# Substitutions in a nanobody designed against a DUF3037 protein

The target was a DUF3037 domain-containing protein from Actinomycetota.

Target sequence: MRDVYEYAVIRVVPRVERGELINAGVVLYCQPRDYLCARVELDETRLHALDAHADVDGVRHALGAYELSCTTDAGPLGGEPLGSRFRWLTAPRSTIVQTGPVHAGLTADPGAELERLVARLVRSL

Starting nanobody, numbered sequentially along the chain: DVQLVESGGGLVQPGGSLRLSCAASGFTFSNYNMGWFRQAPGKEREFIGGIFAGTGYPYYAVSVKGRFTISRDNSKNTLYLQMNSLRPEDTAVYYCAAIHESTQVRPGRFQYWGQGTLVTVSS

In silico complex, binder last:
């Protein structure tokens, strides 16, 4: 059985005014499966190629907030439904860590789909 | 075959410190979010904190925040728990557990478990 999911790439824009970016993760929401998950993979070499002075620790901390926002009902967003968390995480922003546009697809296994998207969109395989 | 093996437990006085290790084998450690749980005698198992595979970002239950530190070393396939300012109520069997990074993290979704190591905090 295939269900509708939504995803966005998590990207790092080290100098927002220049608009140059790298992909550093994917967040995926599948409402029929009660699934929200983010996977992060930061390539520090590519980040430094865009900005030799990038605050790598600050970027990693901001990426970690995406991971954390998907994981617990007890955090700062305690009680928030997964869909509301996804809309918050994917809202348009002009910040160093942000998402790209939301896309939709069909999957029988959102975990496997997240792995596929990371491999295709983050690792450039 | 998957194994998680905790070590470093023992007897310590209140206010003391211990460092637990969890050696992992049988899976690609860097692809798993890791967690620490504990179970005191007669009590339900409690999630005490975890650490993400992607960023290495740790997070903690309120009961241990500020006293415990979680870290991982992917080159050694090892998860650590540094416990400081130990109290008698920290007495428990401590378990490490693993969940694949593409599985939504919830306490009931951890896939692999260690056998546990006993920590006793006694005056």
């Amino acid at each position: 059985m295939r269900d509708v999911y939504e995803y966005a790439v998590i990207r790092v824009v080290p100098r927002v005014e220049r608009g140059e970016l790298i992909n550093a993760g994917v967040v995926l929401y599948c409402q029929p499966r009660d699934y929200l998950c983010a996977r992060v993979e930061l390539d520090e070499t590519r980040l430094h190629a865009l900005d030799a002075h990038a605050d790598v620790d600050g970027v990693r901390h901001a990426l970690g907030a995406y991971e954390l926002s998907c994981t617990t009902d007890a955090g700062p967003l305690g009680g928030e439904p997964l869909g509301s968390r996804f809309r918050w995480l994917t809202a348009p922003r002009s910040t160093i860590v942000q998402t790209g546009p939301v896309h939709a697809g069909l999957t029988a296994d959102p975990g496997a789909e997240l792995e596929r998207l990371v491999a295709r969109l983050v690792r450039s395989l | 075959d998957v194994q998680l093996v905790e070590s470093g437990g023992g007897l310590v006085q209140p206010g003391g410190s211990l460092r637990l290790s969890c050696a992992a084998s049988g899976f690609t450690f860097s692809n798993y979010n890791m967690g620490w749980f504990r179970q005191a005698p007669g009590k339900e198992r409690e999630f005490i904190g975890g650490i993400f595979a992607g960023t290495g970002y740790p997070y903690y239950a309120v009961s241990v925040k500020g006293r415990f530190t979680i870290s991982r070393d992917n080159s050694k396939n090892t998860l650590y728990l540094q416990m400081n300012s130990l109290r008698p109520e920290d007495t428990a069997v401590y378990y490490c557990a693993a969940i694949h990074e593409s599985t939504q993290v919830r306490p009931g979704r951890f896939q692999y478990w260690g056998q546990g190591t006993l920590v006793t905090v006694s005056s």

All structures and effects on binding were computed, with each verdict drawn from a model's assessment of the interface rather than from an experiment.

## 1. Positions 55 and 105

The first candidate combined T to Y at position 55 with V to H at position 105. In CDR2, the binder's T55 lay against target V40, R60, L63, G64 and E67, hydrogen-bonding to E67. In CDR3, V105 grazed target T71.

Computed binding went down sharply, and the model could not place the binder reliably. Crowding at position 55 was plausible, but neither substitution was isolated.

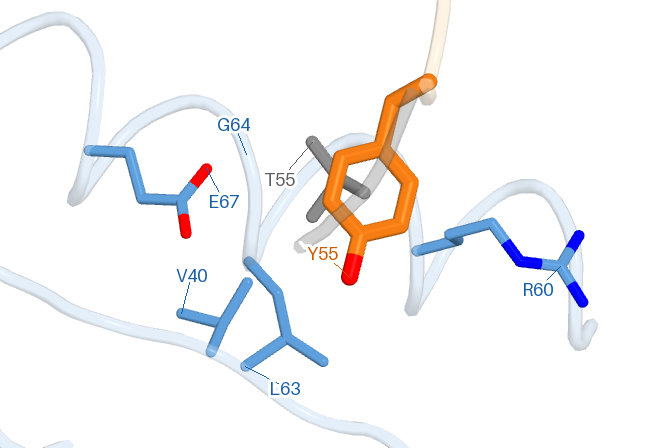
T to Y at position 55, with the old side chain gray, the new one orange, and target V40, R60, L63, G64 and E67 blue. Throughout, dashed lines are the polar contacts of just the one model drawn; the text goes by what most predictions agree on, which may be fewer bonds.

## 2. Position 102

S to A at position 102 removed a hydroxyl that hydrogen-bonded to target R39. The serine also touched target G111 and E115, and its backbone bonded to Y35.

The substitution was predicted to be damaging. Alanine kept all but the R39 bond, while binder G54 lost its backbone bond to target E67. The hydroxyl probably suited these charged surroundings.

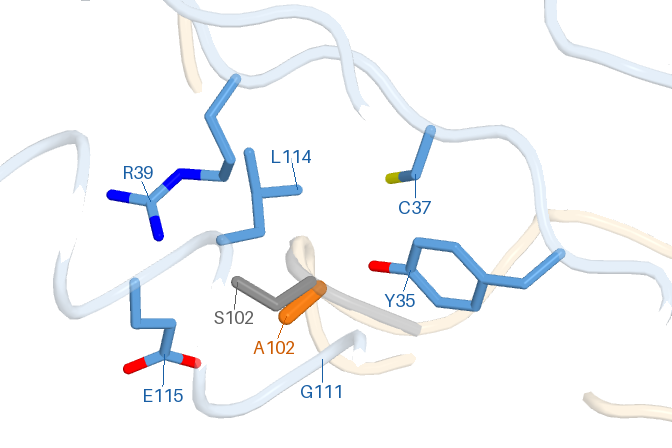
S to A at position 102, beside target Y35, R39, G111 and E115.

## 3. Position 106

R to Y at position 106 replaced an arginine that held target D34 through a salt bridge and a hydrogen bond to its backbone.

This candidate scored far below the start and had no dependable pose. Tyrosine cannot supply a positive charge, which likely mattered opposite an aspartate.

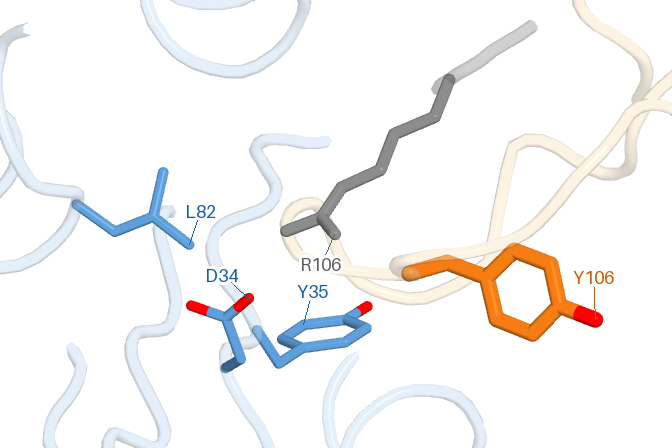
R to Y at position 106, overlaid on the earlier pose near target D34, Y35 and L82.

## 4. Position 55

T to K at position 55 exchanged the threonine beside target R60 and E67 for a long, positive side chain.

It came out far behind in the prediction, with its placement uncertain. Lysine's length, or repulsion from R60, may have outweighed any attraction to E67.

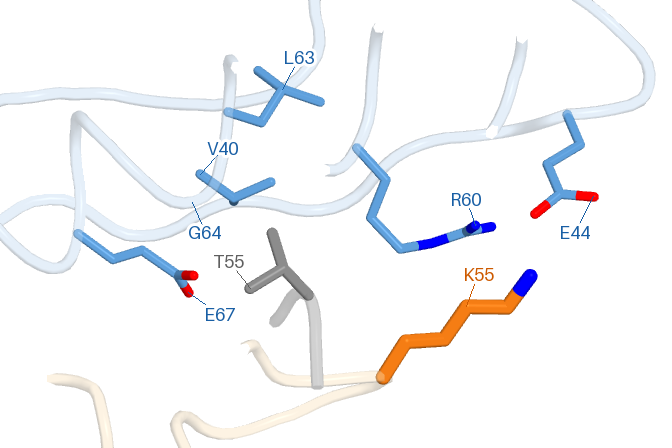
T to K at position 55, superimposed on the earlier pose near target E44, R60 and E67.

## 5. Position 55

T to S at position 55 took a methyl group off the same threonine, which touched target V40 and the helix bearing E67.

Computed binding went up, and this became the running best. Serine gave up the packing but bonded to E67 through both side chain and backbone. A smaller residue perhaps let the loop settle more comfortably.

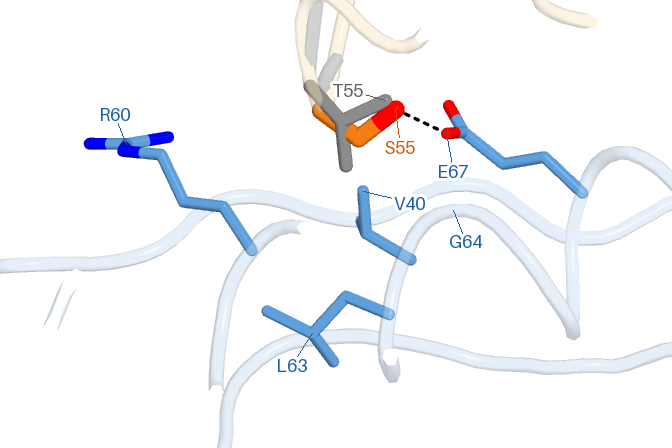
T to S at position 55, among target V40, R60, L63, G64 and E67.

## 6. Positions 101 and 105

Next came E to P at position 101 with V to L at position 105. The glutamate had formed a salt bridge with target R39, and the valine rested on target T71.

The pair was predicted to be advantageous, and both were carried forward. Proline still touched R39, and leucine T71. Binder G54 gained a backbone bond to target R60 and binder Q104 met target Y35, although binder S55 and Y57 each lost a hydrogen bond. The salt bridge appeared dispensable, but neither substitution could take sole credit.

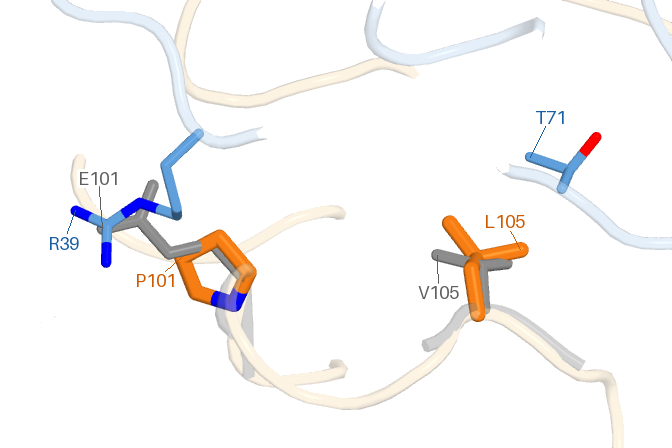
E to P at position 101 and V to L at position 105, with target R39 and T71.

## 7. Position 101

P to L at position 101 replaced the proline lying against target R39.

The substitution was predicted to be tolerated, with no clear gain, so proline stayed. Leucine likewise touched only R39, and contacts gained and lost elsewhere may have balanced out.

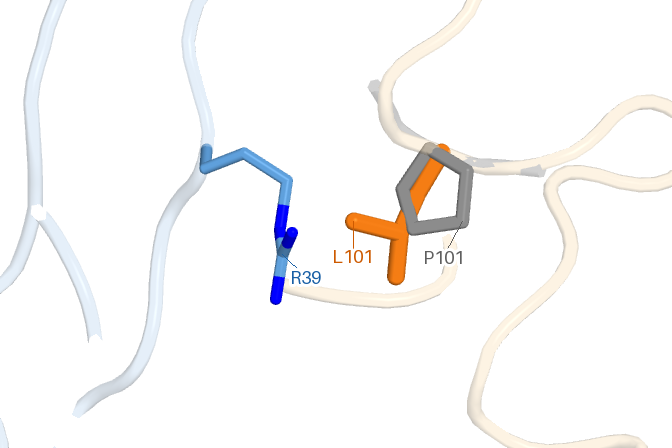
P to L at position 101, next to target R39.

## 8. Position 55

S to W at position 55 put an indole where serine had hydrogen-bonded to target E67.

The candidate was predicted to bind much worse. Tryptophan leaned on target R60, but the E67 bond disappeared, as did the bond from binder G54 to R60. The ring probably could not fit where serine had sat.

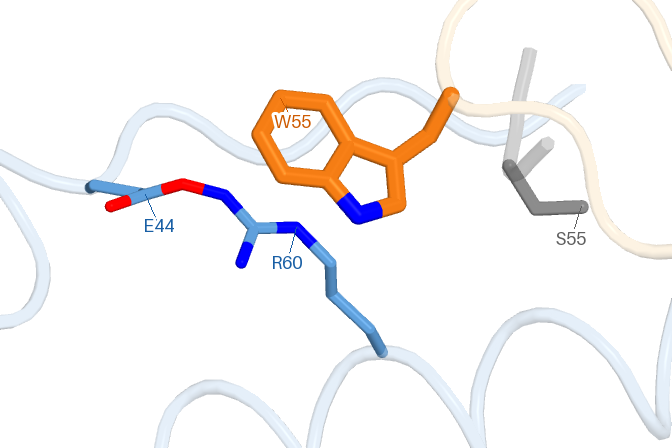
S to W at position 55, with the old binder overlaid on the new pose near target E44 and R60.

## 9. Positions 55 and 59

This candidate joined S to R at position 55 with Y to F at position 59. The serine had bonded to target E67, and the tyrosine had touched target L68.

It scored far below the running best. No trustworthy pose emerged, so contacts could not explain the drop.

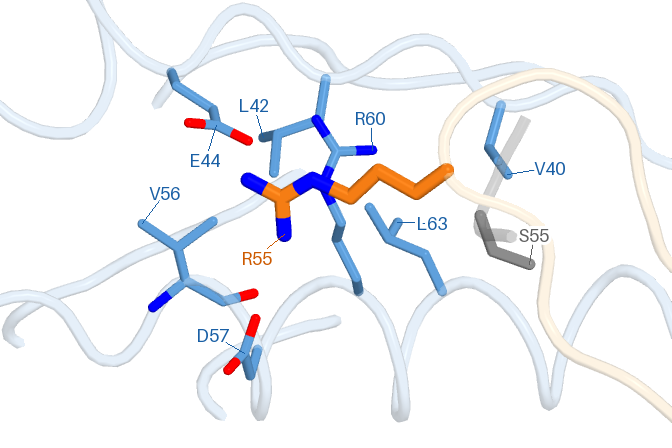
S to R at position 55, placed on the earlier pose near target V40, E44, D57 and R60.

## 10. Positions 52 and 55

F to Y at position 52 accompanied S to Y at position 55. The phenylalanine had covered target E67, L68 and T71, while the serine bonded to E67.

Together they were predicted to be severely damaging, leaving the binding geometry unresolved. Bulk at position 55 was again a suspect, and the added hydroxyl at 52 could not be judged separately.

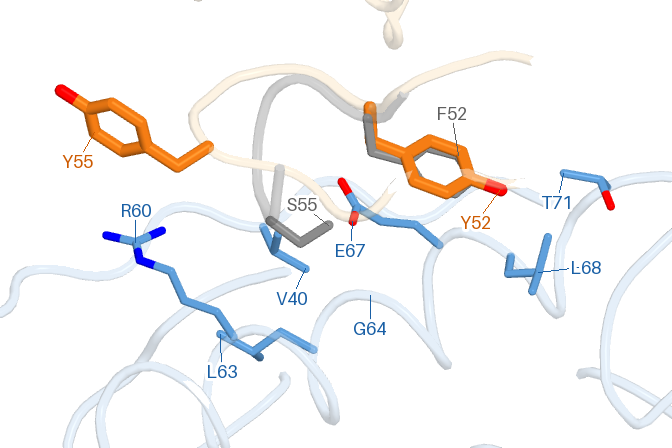
F to Y at position 52 and S to Y at position 55, overlaid on the earlier pose near target R60, E67, L68 and T71.

## 11. Positions 57 and 101

Y to S at position 57 was paired with P to N at position 101. The tyrosine had lain along target H61, G64 and L68, and the proline against target R39.

Computed binding went down steeply, and the binder shifted. Asparagine made hydrogen bonds to target Y35, R39 and G111, but binder S102 lost its own to Y35 and R39, and S57 only brushed target G64. Losing the aromatic cover on the helix was one possible cause, and the rearranged CDR3 bonds another.

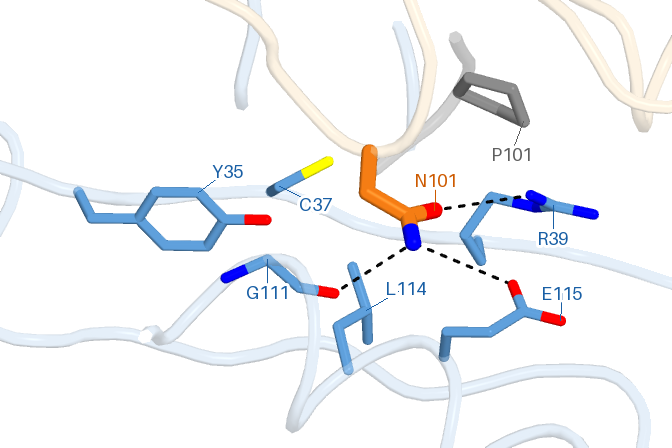
P to N at position 101, near target Y35, R39, G111 and L114.

## 12. Position 57

Y to P at position 57 changed only the tyrosine lying over target H61, G64 and L68.

The prediction put this candidate far behind, without a reliable placement. Proline both removes the aromatic ring and constrains the backbone, and either could have hurt.

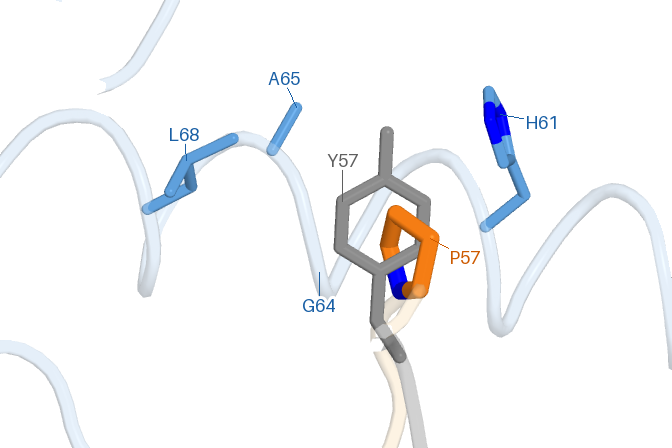
Y to P at position 57, set on the earlier pose beside target H61, G64, A65 and L68.

## 13. Position 101

P to Y at position 101 introduced an aromatic ring where proline touched only target R39.

This candidate came out ahead in the prediction and became the running best. Tyrosine kept R39 and reached target L114 and E115. Binder S30 gained a backbone bond to R39, and binder Y59 met target A74. The broader packing probably outweighed the hydrogen bonds lost from binder G54 to target R60 and from binder S102 to R39.

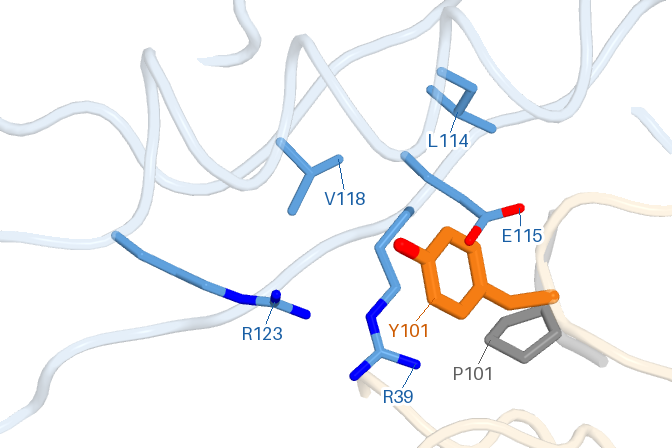
P to Y at position 101, with target R39, L114, E115, V118 and R123.

## 14. Positions 101 and 104

Y to Q at position 101 came with Q to S at position 104. The tyrosine had spanned target R39, L114 and E115. The glutamine had touched target Y35 and bonded to the backbones of L36 and C70.

The pair scored below the running best. Binder Q101 hydrogen-bonded to R39 but missed L114 and E115, while binder S104 kept Y35 and L36 but missed C70. Shorter reach at either position could have been responsible.

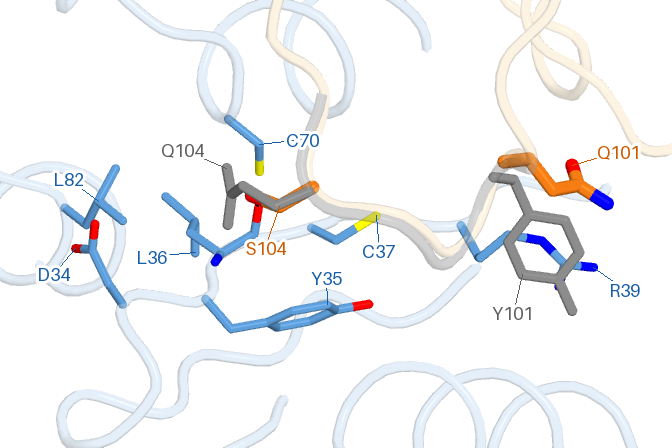
Y to Q at position 101 and Q to S at position 104, near target Y35, L36, R39 and C70.

## 15. Position 55

S to H at position 55 traded the hydroxyl bonded to target E67 for an imidazole.

It was predicted to bind worse. Histidine touched target V40, E41, L42 and R60, hydrogen-bonding to R60 and the L42 backbone, but lost E67. The extra contacts apparently did not compensate.

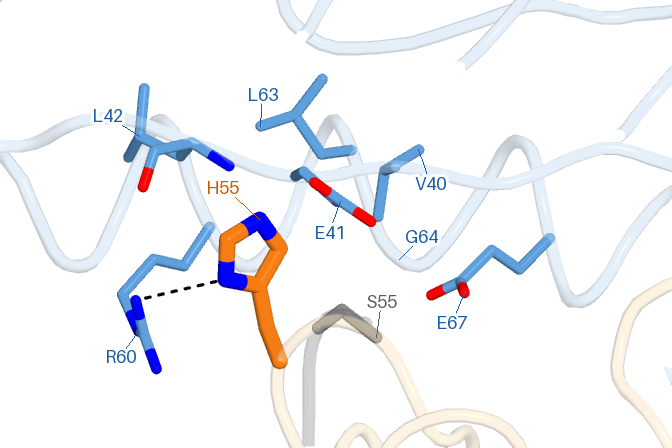
S to H at position 55, among target V40, E41, L42, R60 and E67.

## 16. Position 55

S to R at position 55, this time alone, replaced the serine bonded to target E67.

Computed binding went down. Arginine lost that bond and lay against target R60, where like charges probably repelled, and binder S30 lost its bond to target R39. The drop was milder than in candidate 9, but positions 59 and 101 both differed between the two.

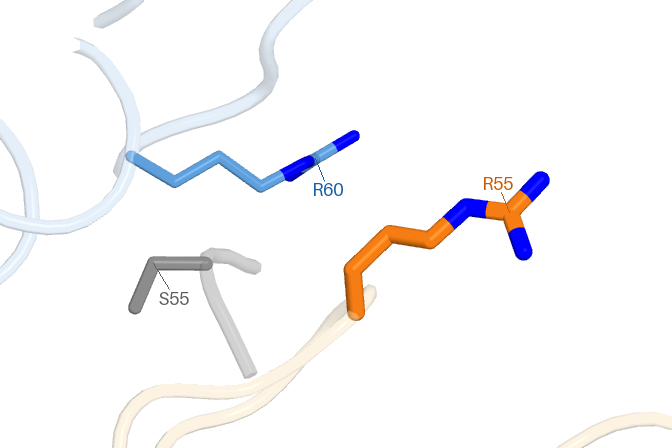
S to R at position 55, with the old binder superimposed on the new pose beside target R60.

## The best design and what the target favors

Candidate 13 was the overall best, with a confidently modelled interface and predicted binding far above the start. It carried T to S at position 55, E to Y at position 101 and V to L at position 105.

Final sequence: DVQLVESGGGLVQPGGSLRLSCAASGFTFSNYNMGWFRQAPGKEREFIGGIFAGSGYPYYAVSVKGRFTISRDNSKNTLYLQMNSLRPEDTAVYYCAAIHYSTQLRPGRFQYWGQGTLVTVSS

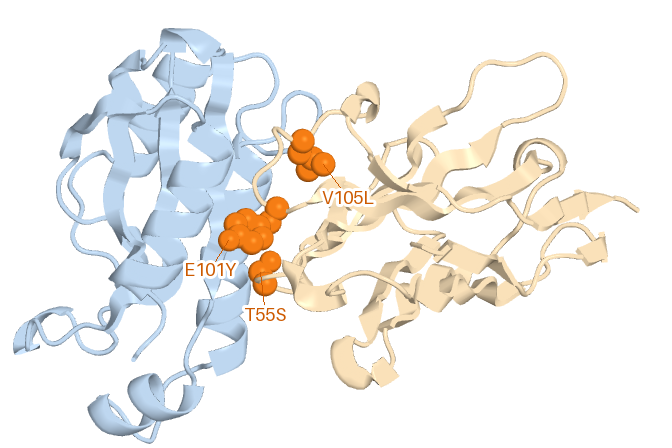
The final complex, with the target pale blue, the binder pale orange and side chains that differ from the start as orange spheres.

In CDR2, the predictions favored a small hydroxyl side chain at position 55, bonded to target E67. Around it, the binder's aromatic F52, Y57 and Y59 covered the target helix near G64 and L68, although positions 52 and 59 were never varied alone.

In CDR3, they favored tyrosine at 101 across target R39, L114 and E115, serine at 102, whose hydroxyl ended up bonded to E115, and arginine at 106 opposite target D34. Binder Q104 reached the target backbone and binder L105 rested on target T71, with support only from paired substitutions.

The predictions disfavored long or bulky residues at 55, proline at 57, and removal of the hydroxyl at 102 or the arginine at 106.